The target is a bacterial GIY-YIG domain-containing protein. Its binding site centers on the exposed edge of a β-sheet and extends onto the helices on either side.

Target sequence: MSESRGCWYIYLIRCGDGSLYTGITTDVSRRLAEHRDTDGKGKGAKSLRGKQPLTIAFSTTVGSRSAALKIEYAIKQLGKADKEALLSQQLDLDTLKSLSQSDE

Starting sequence of the 70-residue minibinder: PPVLDVTAEEALELVSRAPYGVTLRARVDDPAERQRYADAILARAQRRPGNNRFAQDENGTITIRLRPPQ

Modelled complex:
Amino acid sequence: MSESRGCWYIYLIRCGDGSLYTGITTDVSRRLAEHRDTDGKGKGAKSLRGKQPLTIAFSTTVGSRSAALKIEYAIKQLGKADKEALLSQQLDLDTLKSLSQSDE
Amino acid sequence: PPVLDVTAEEALELVSRAPYGVTLRARVDDPAERQRYADAILARAQRRPGNNRFAQDENGTITIRLRPPQ
């Protein structure tokens, strides 16, 4: 699959209502365009419908798909206040790795 | 790690060629202009080999840290 060839990213989207959405991808720009759904093809996440504007608050490389999935799961377990705290620290790679390891 | 305060236009130019280990920081006050620059900077950074880290905050600051490949 084309996405399995690239390095994986973790990203957080700031929604128009102030909420944060966590995802993984090999191409943040393509995935953001899909979530914005400007071509009407419905490829973006259903939970983001009606929450324009969508902006990338944070993204970083994380490596393998397996690593990205673990980090995504760990971030999704955080409440909003904890996600905001990670953004203010700019979600350091070491912090992301620590989150994924603590979930083992 | 050195932080370079630059314009958004400079950040877009430099993201592909600045030395690894550098952080580029640009402030864009206009939200629509910020959106366009942030999108462009992110897309260009993804094309460069390495482990970049992109962020933007509520104050209109765009930050990208350029890291070498692992």

All structures and binding effects described here are computed and would need to be confirmed by experiment.

In the starting design, the binder's third strand pairs with the sheet edge, with backbone hydrogen bonds from Phe54 to target Ser59 and from Gln56 to target Ala57. The preceding loop meets target Thr60 and Thr61. From the binder's second helix, Asp39 forms a salt bridge with target Arg36, Leu42 rests against target Val28 and Ile56, and Gln46 reaches target Tyr9, Asp27 and Val28. Each trial mutates the running best, which is initially this design.

In trial 1, the Asp39Leu variant is predicted to associate far less readily than the running best. Leucine is close to aspartate in size but cannot pair with the positive charge of target Arg36. The variant has no reliably modelled binding position, which suggests that a polar partner for this arginine helps to seat the second helix.

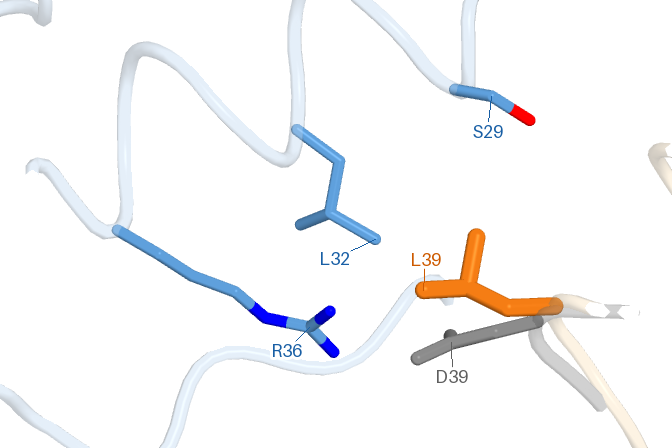
Asp39Leu, laid onto the earlier design's pose, with the old side chain in gray, the new one in orange and target Ser29, Leu32 and Arg36 in blue. Only one of the repeated predictions is pictured each time, with dashes for its possible hydrogen bonds; the text goes by what most predictions agree on, which may be fewer bonds.

Trial 2, Thr63Val, gives a worse predicted binder. The mutation exchanges a hydroxyl for a methyl group on the fourth strand, where neither residue touches the target consistently. Elsewhere, binder Arg53 gains a salt bridge with target Asp94, and binder Gln56 loses its packing against target Ile56. These indirect changes do not clearly explain the decline.

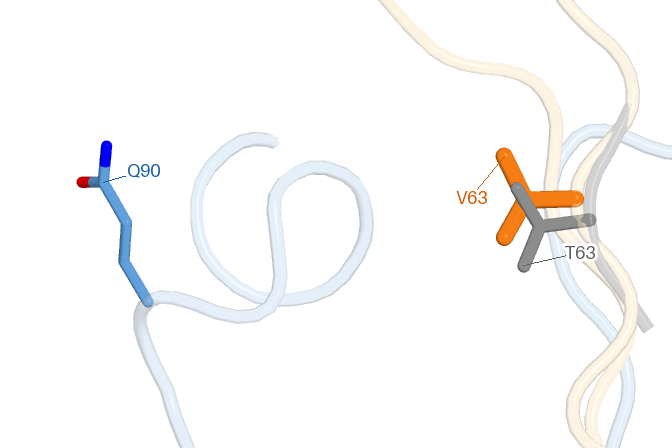
Thr63Val, shown with target Gln90.

In trial 3, Gly50Ala with Phe54Leu is computed to be neutral for binding, and neither is kept. Loop position 50 only grazes target Thr61 in both forms. Leu54 preserves the packing against target Ile56 and the backbone bond to target Ser59, so an aromatic ring appears dispensable if another hydrophobic side chain reaches the same surface.

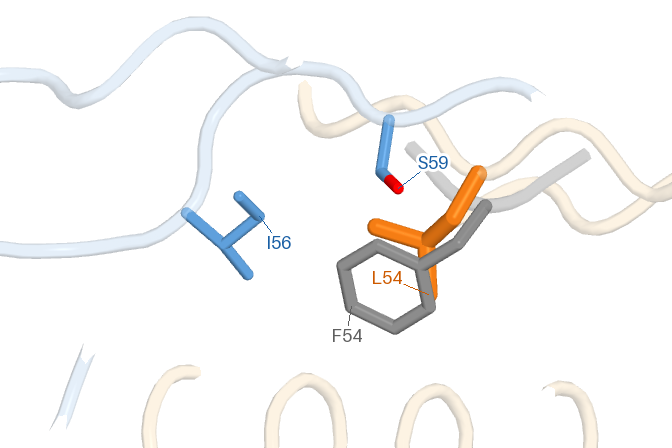
Phe54Leu beside target Ile56 and Ser59.

With Phe54Ile in place in trial 4, the target is predicted to be engaged far worse than by the running best. The backbone bond to target Ser59 survives, but binder positions 42, 54 and 56 all stop packing against target Ile56. Unlike phenylalanine and leucine, isoleucine branches at the β-carbon and probably fits this patch poorly. Hydrophobicity alone does not seem to suffice.

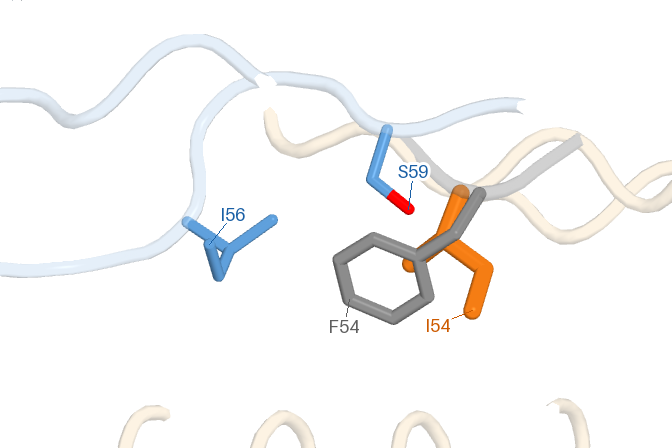
Phe54Ile beside target Ile56 and Ser59.

In trial 5, the variant carrying Gln35Val and Leu42Pro is expected to associate far less readily. The original residues lie against target Arg36 and against target Val28 and Ile56, respectively, and the variant yields no dependable complex. Proline lacks the amide hydrogen needed within a helix and is a likely cause, although valine also suits helices poorly and the two effects are not separated.

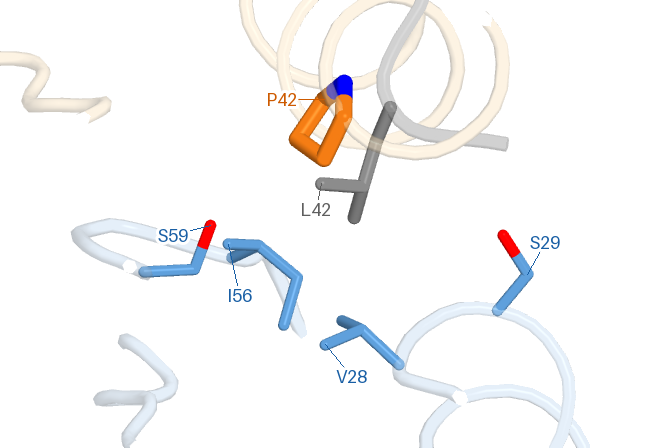
Leu42Pro with target Val28, Ser29, Ile56 and Ser59.

Trial 6 combines Asp39Ser and Arg67Ile, giving a worse predicted binder. Serine hydrogen-bonds to target Arg36 but gives up the charge pairing, and binder Leu42 loses contact with target Val28. Loop position 67 has no persistent target contact before or after. Loss of the salt bridge is a plausible cause, but either mutation could contribute.

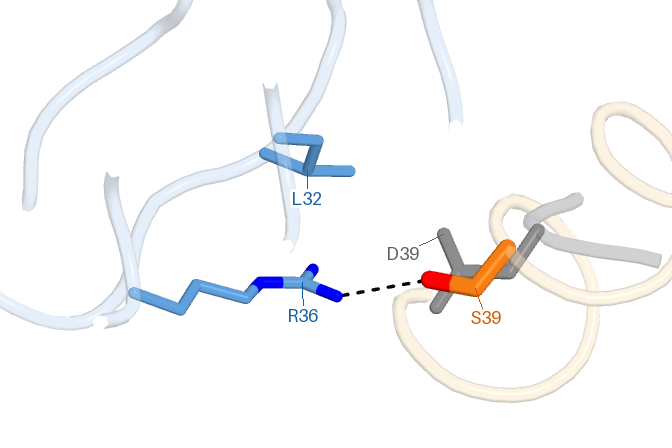
Asp39Ser near target Leu32 and Arg36.

In trial 7, Leu42Phe with Gly50Asn severely hurts predicted binding. Phe42 contacts target Val28 and Ser59 but no longer Ile56, while Asn50 finds no regular partner. The binder shifts, and its Gln46 loses the hydrogen bonds to target Asp27 and the Val28 backbone. The ring may be too bulky for the space beneath the helix, although replacing a flexible loop glycine could also matter.

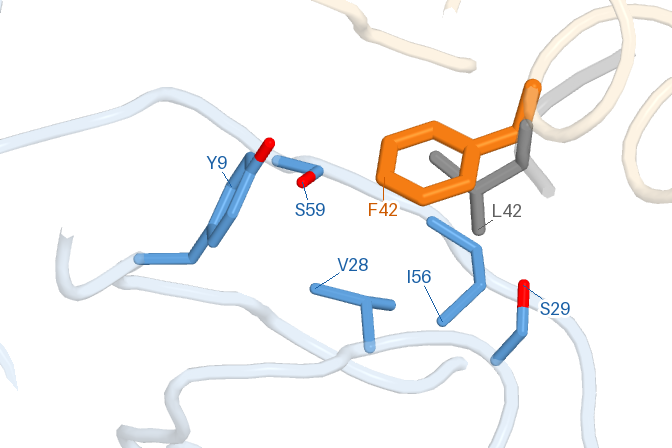
Leu42Phe among target Tyr9, Val28, Ser29, Ile56 and Ser59.

With Pro2Glu and Arg53Gln in trial 8, the target is modelled as engaged about as well as by the running best, and the pair is not kept. Position 2 makes no lasting contact. On the third strand, Gln53 still lies against target Phe58 and Thr60 but lacks the salt bridge to target Asp92, suggesting that this charge pair is expendable.

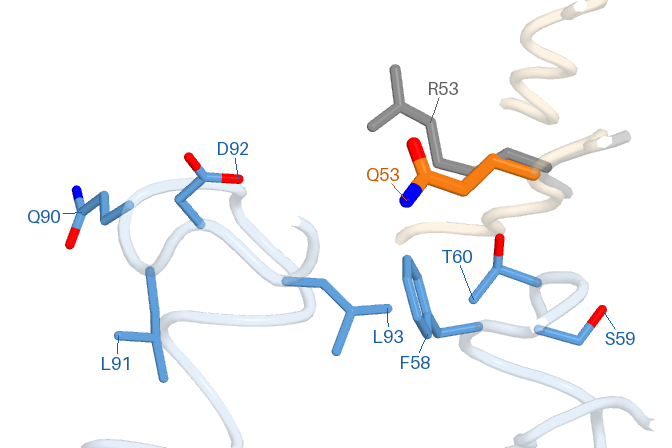
Arg53Gln with target Phe58 to Thr60 and Gln90 to Leu93.

In trial 9, the variant carrying Glu33Gln and Arg53Gln is predicted to associate more readily, and it becomes the running best. Gln53 again gives up target Asp92 while staying against target Thr60. Position 33, in the second helix, has no stable target contact in either form. The difference from trial 8 points to a benefit from Glu33Gln or a cost from Pro2Glu, and the contacts explain neither.

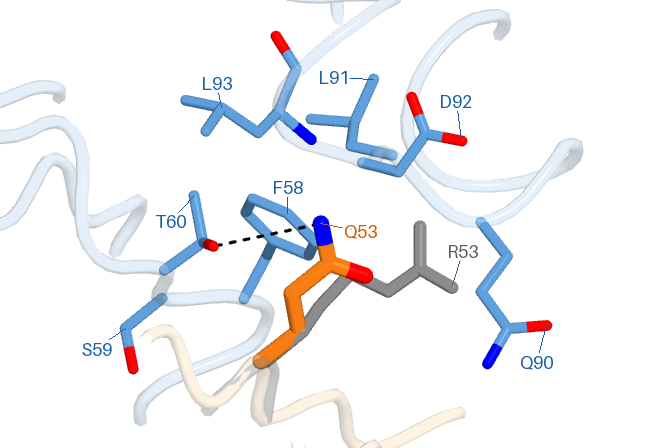
Arg53Gln alongside target Phe58, Thr60, Asp92 and their neighbors.

Trial 10, Asp39Ser with Gln46Asn, gives a far worse predicted binder. In the running best, Gln46 packs against target Tyr9 and Val28 and hydrogen-bonds to target Asp27, Ser29 and the Val28 backbone. Asparagine is one methylene shorter and may not reach these partners, while serine removes the charge facing target Arg36. Weakening both polar attachments of the helix could explain why the variant cannot be placed with confidence.

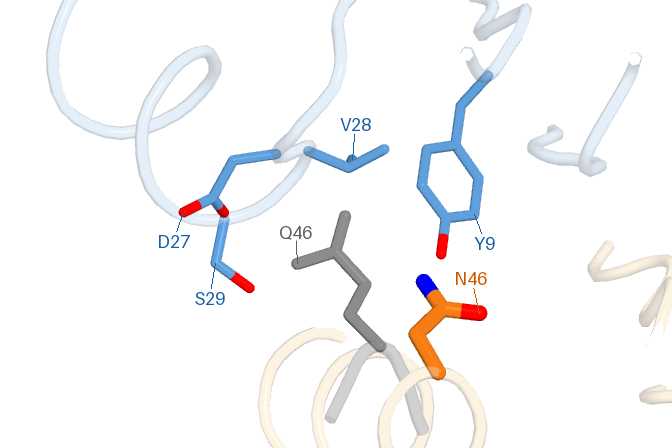
Gln46Asn with target Tyr9, Asp27, Val28 and Ser29.

In trial 11, the Asn51Asp change is neutral for computed binding and is not carried forward. Aspartate has nearly the shape of asparagine and keeps the hydrogen bond to target Thr61. The loop gains backbone hydrogen bonds to target Thr60 and Thr61, but binder Glu58 approaches the like-charged target Glu84, which may offset them.

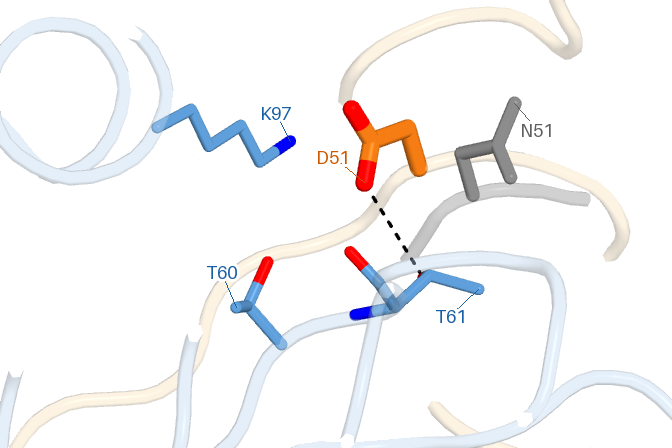
Asn51Asp near target Thr60, Thr61 and Lys97.

With Asn51Glu in place in trial 12, the target is predicted to be engaged better, making this the running best. Glutamate packs against target Thr61 without the former hydrogen bond. Neighboring binder Asn52 gains hydrogen bonds to target Tyr9 and Thr61, although binder Gln46 loses its bond to target Asp27. Since aspartate brings the same charge without benefit, the longer side chain probably helps the loop settle.

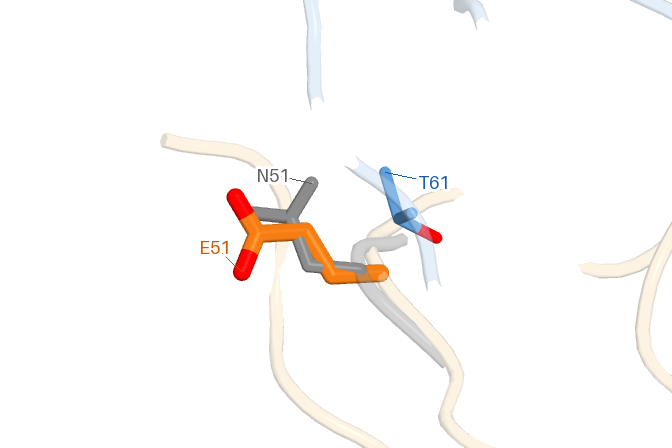
Asn51Glu beside target Thr61.

In trial 13, the variant with Glu51Leu and Gln53Lys is expected to associate less readily than the running best. Leu51 still contacts target Thr61, and Lys53 retains target Phe58 and Thr60 while adding a hydrogen bond to the backbone of target Leu91. The contacts therefore do not account for the loss. Both mutations make this segment more positive, which may be unfavorable.

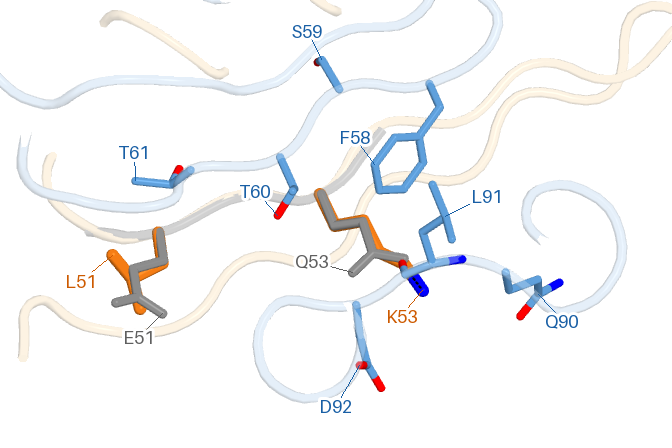
Gln53Lys and Glu51Leu with target Phe58 to Thr61 and Gln90 to Asp92.

Trial 14 pairs Ser16Ala with Gln56Pro and gives a far worse binder by prediction. Position 16, in the first helix, makes no sustained target contact. Pro56 has no amide hydrogen to donate and fits a β-strand poorly, and the backbone bond to target Ala57 disappears. The binder moves and loses contacts with target Tyr9, Val28 and Thr61, making disrupted strand pairing the likeliest cause.

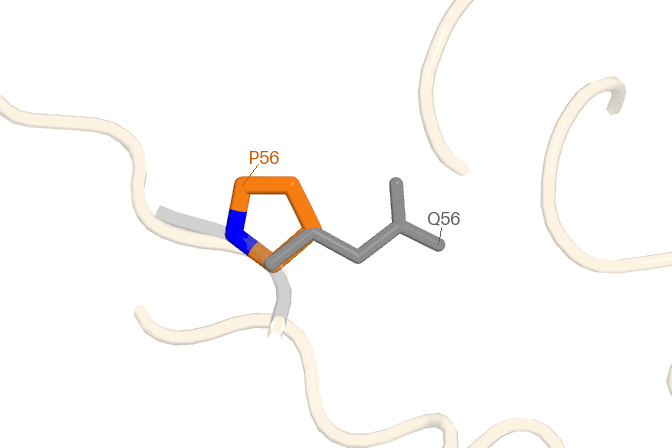
Gln56Pro, with the old binder laid onto the new pose and no target residue near enough to be drawn.

In trial 15, Glu51Asp with Gln56Ile is neutral for predicted binding, leaving the running best unchanged. Ile56 keeps the backbone bond to target Ala57 and adds packing against it. Asp51 hydrogen-bonds to target Thr61, but binder Asn52 loses the bonds gained in trial 12. A gain on the strand may be cancelling a loss in the loop.

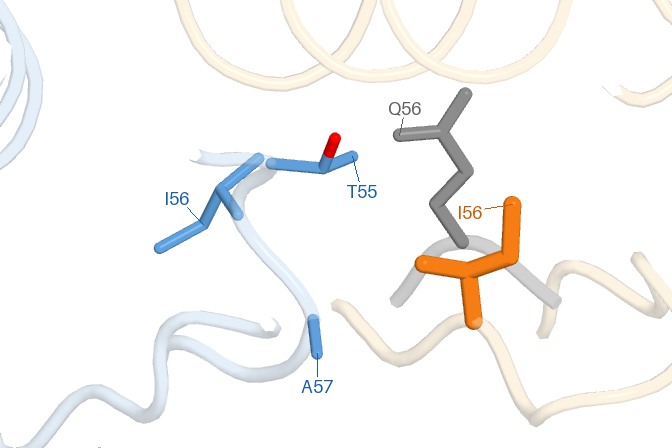
Gln56Ile with target Thr55, Ile56 and Ala57.

With Asn52Pro and Gln56Leu in trial 16, the target is computed to be engaged better, and both mutations are carried forward. Leu56 keeps the backbone bond to target Ala57 and packs against that residue, as binder Phe54 now does, while binder Ala55 meets target Phe58. Pro52 gives up the hydrogen bonds to target Tyr9 and Thr61 and only brushes target Ser59 and Thr60, and the second helix loses contacts around target Val28. Closer strand packing, perhaps aided by a stiffer loop, seems to outweigh these losses, but neither mutation is tested alone.

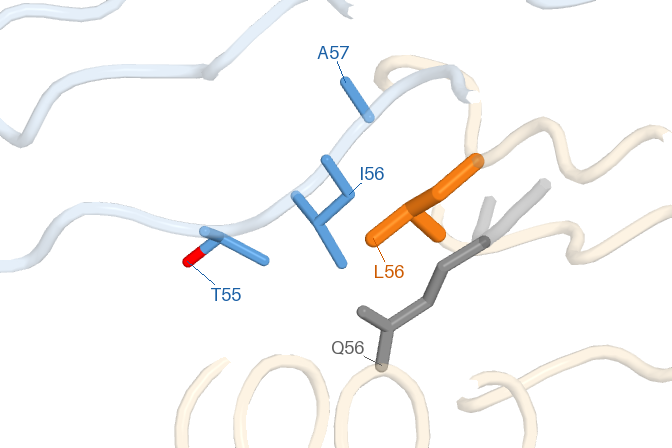
Gln56Leu with target Thr55, Ile56 and Ala57.

In trial 17, the Arg67Leu variant is predicted to associate far less readily than the running best. Arg67 makes only marginal contact with target Thr60, yet its replacement leaves no well-defined complex, so direct contacts do not explain the result. The arginine may support the binder's own structure or charge balance, and its loss may also have contributed in trial 6.

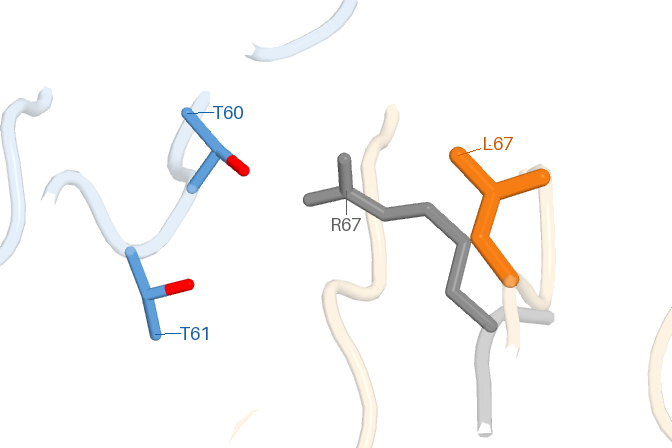
Arg67Leu near target Thr60 and Thr61.

The overall best is the design from trial 16, which carries Glu33Gln, Asn51Glu, Asn52Pro, Arg53Gln and Gln56Leu and is predicted to bind far better than the starting design.

Final sequence: PPVLDVTAEEALELVSRAPYGVTLRARVDDPAQRQRYADAILARAQRRPGEPQFALDENGTITIRLRPPQ

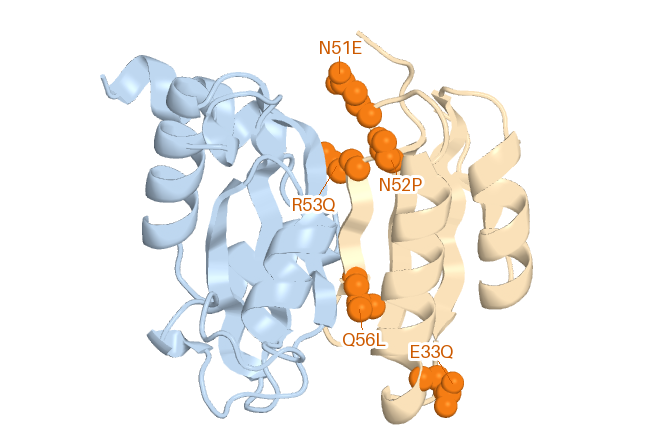
The whole final complex, with the target in pale blue, the binder in pale orange and side chains that differ from the start as orange spheres.

For this target, the predictions favor a binder strand that extends the sheet through backbone bonds from positions 54 and 56 to target Ser59 and Ala57. Position 54 needs a hydrophobic side chain that reaches target Ile56, such as phenylalanine or leucine, and position 56 suits a leucine against target Ala57. Glutamine at 53 covers target Phe58 and Thr60 without a salt bridge. The preceding loop favors glutamate at 51 and accommodates proline at 52. In the final model, binder Ala55, Asp57, Thr63 and Arg65 also extend the interface over target Leu87 to Gln89.

On the binder's second helix, the predictions favor aspartate at 39 opposite target Arg36, leucine at 42 against target Ile56 and, less certainly, glutamine at 46. They argue against leucine at 39, isoleucine at 54, valine at 63 and a hydrophobic replacement for Arg67. On the evidence of paired mutations, they also disfavor proline within the contacting helix or strand, an aromatic ring at 42 and a more positive charge across positions 51 and 53.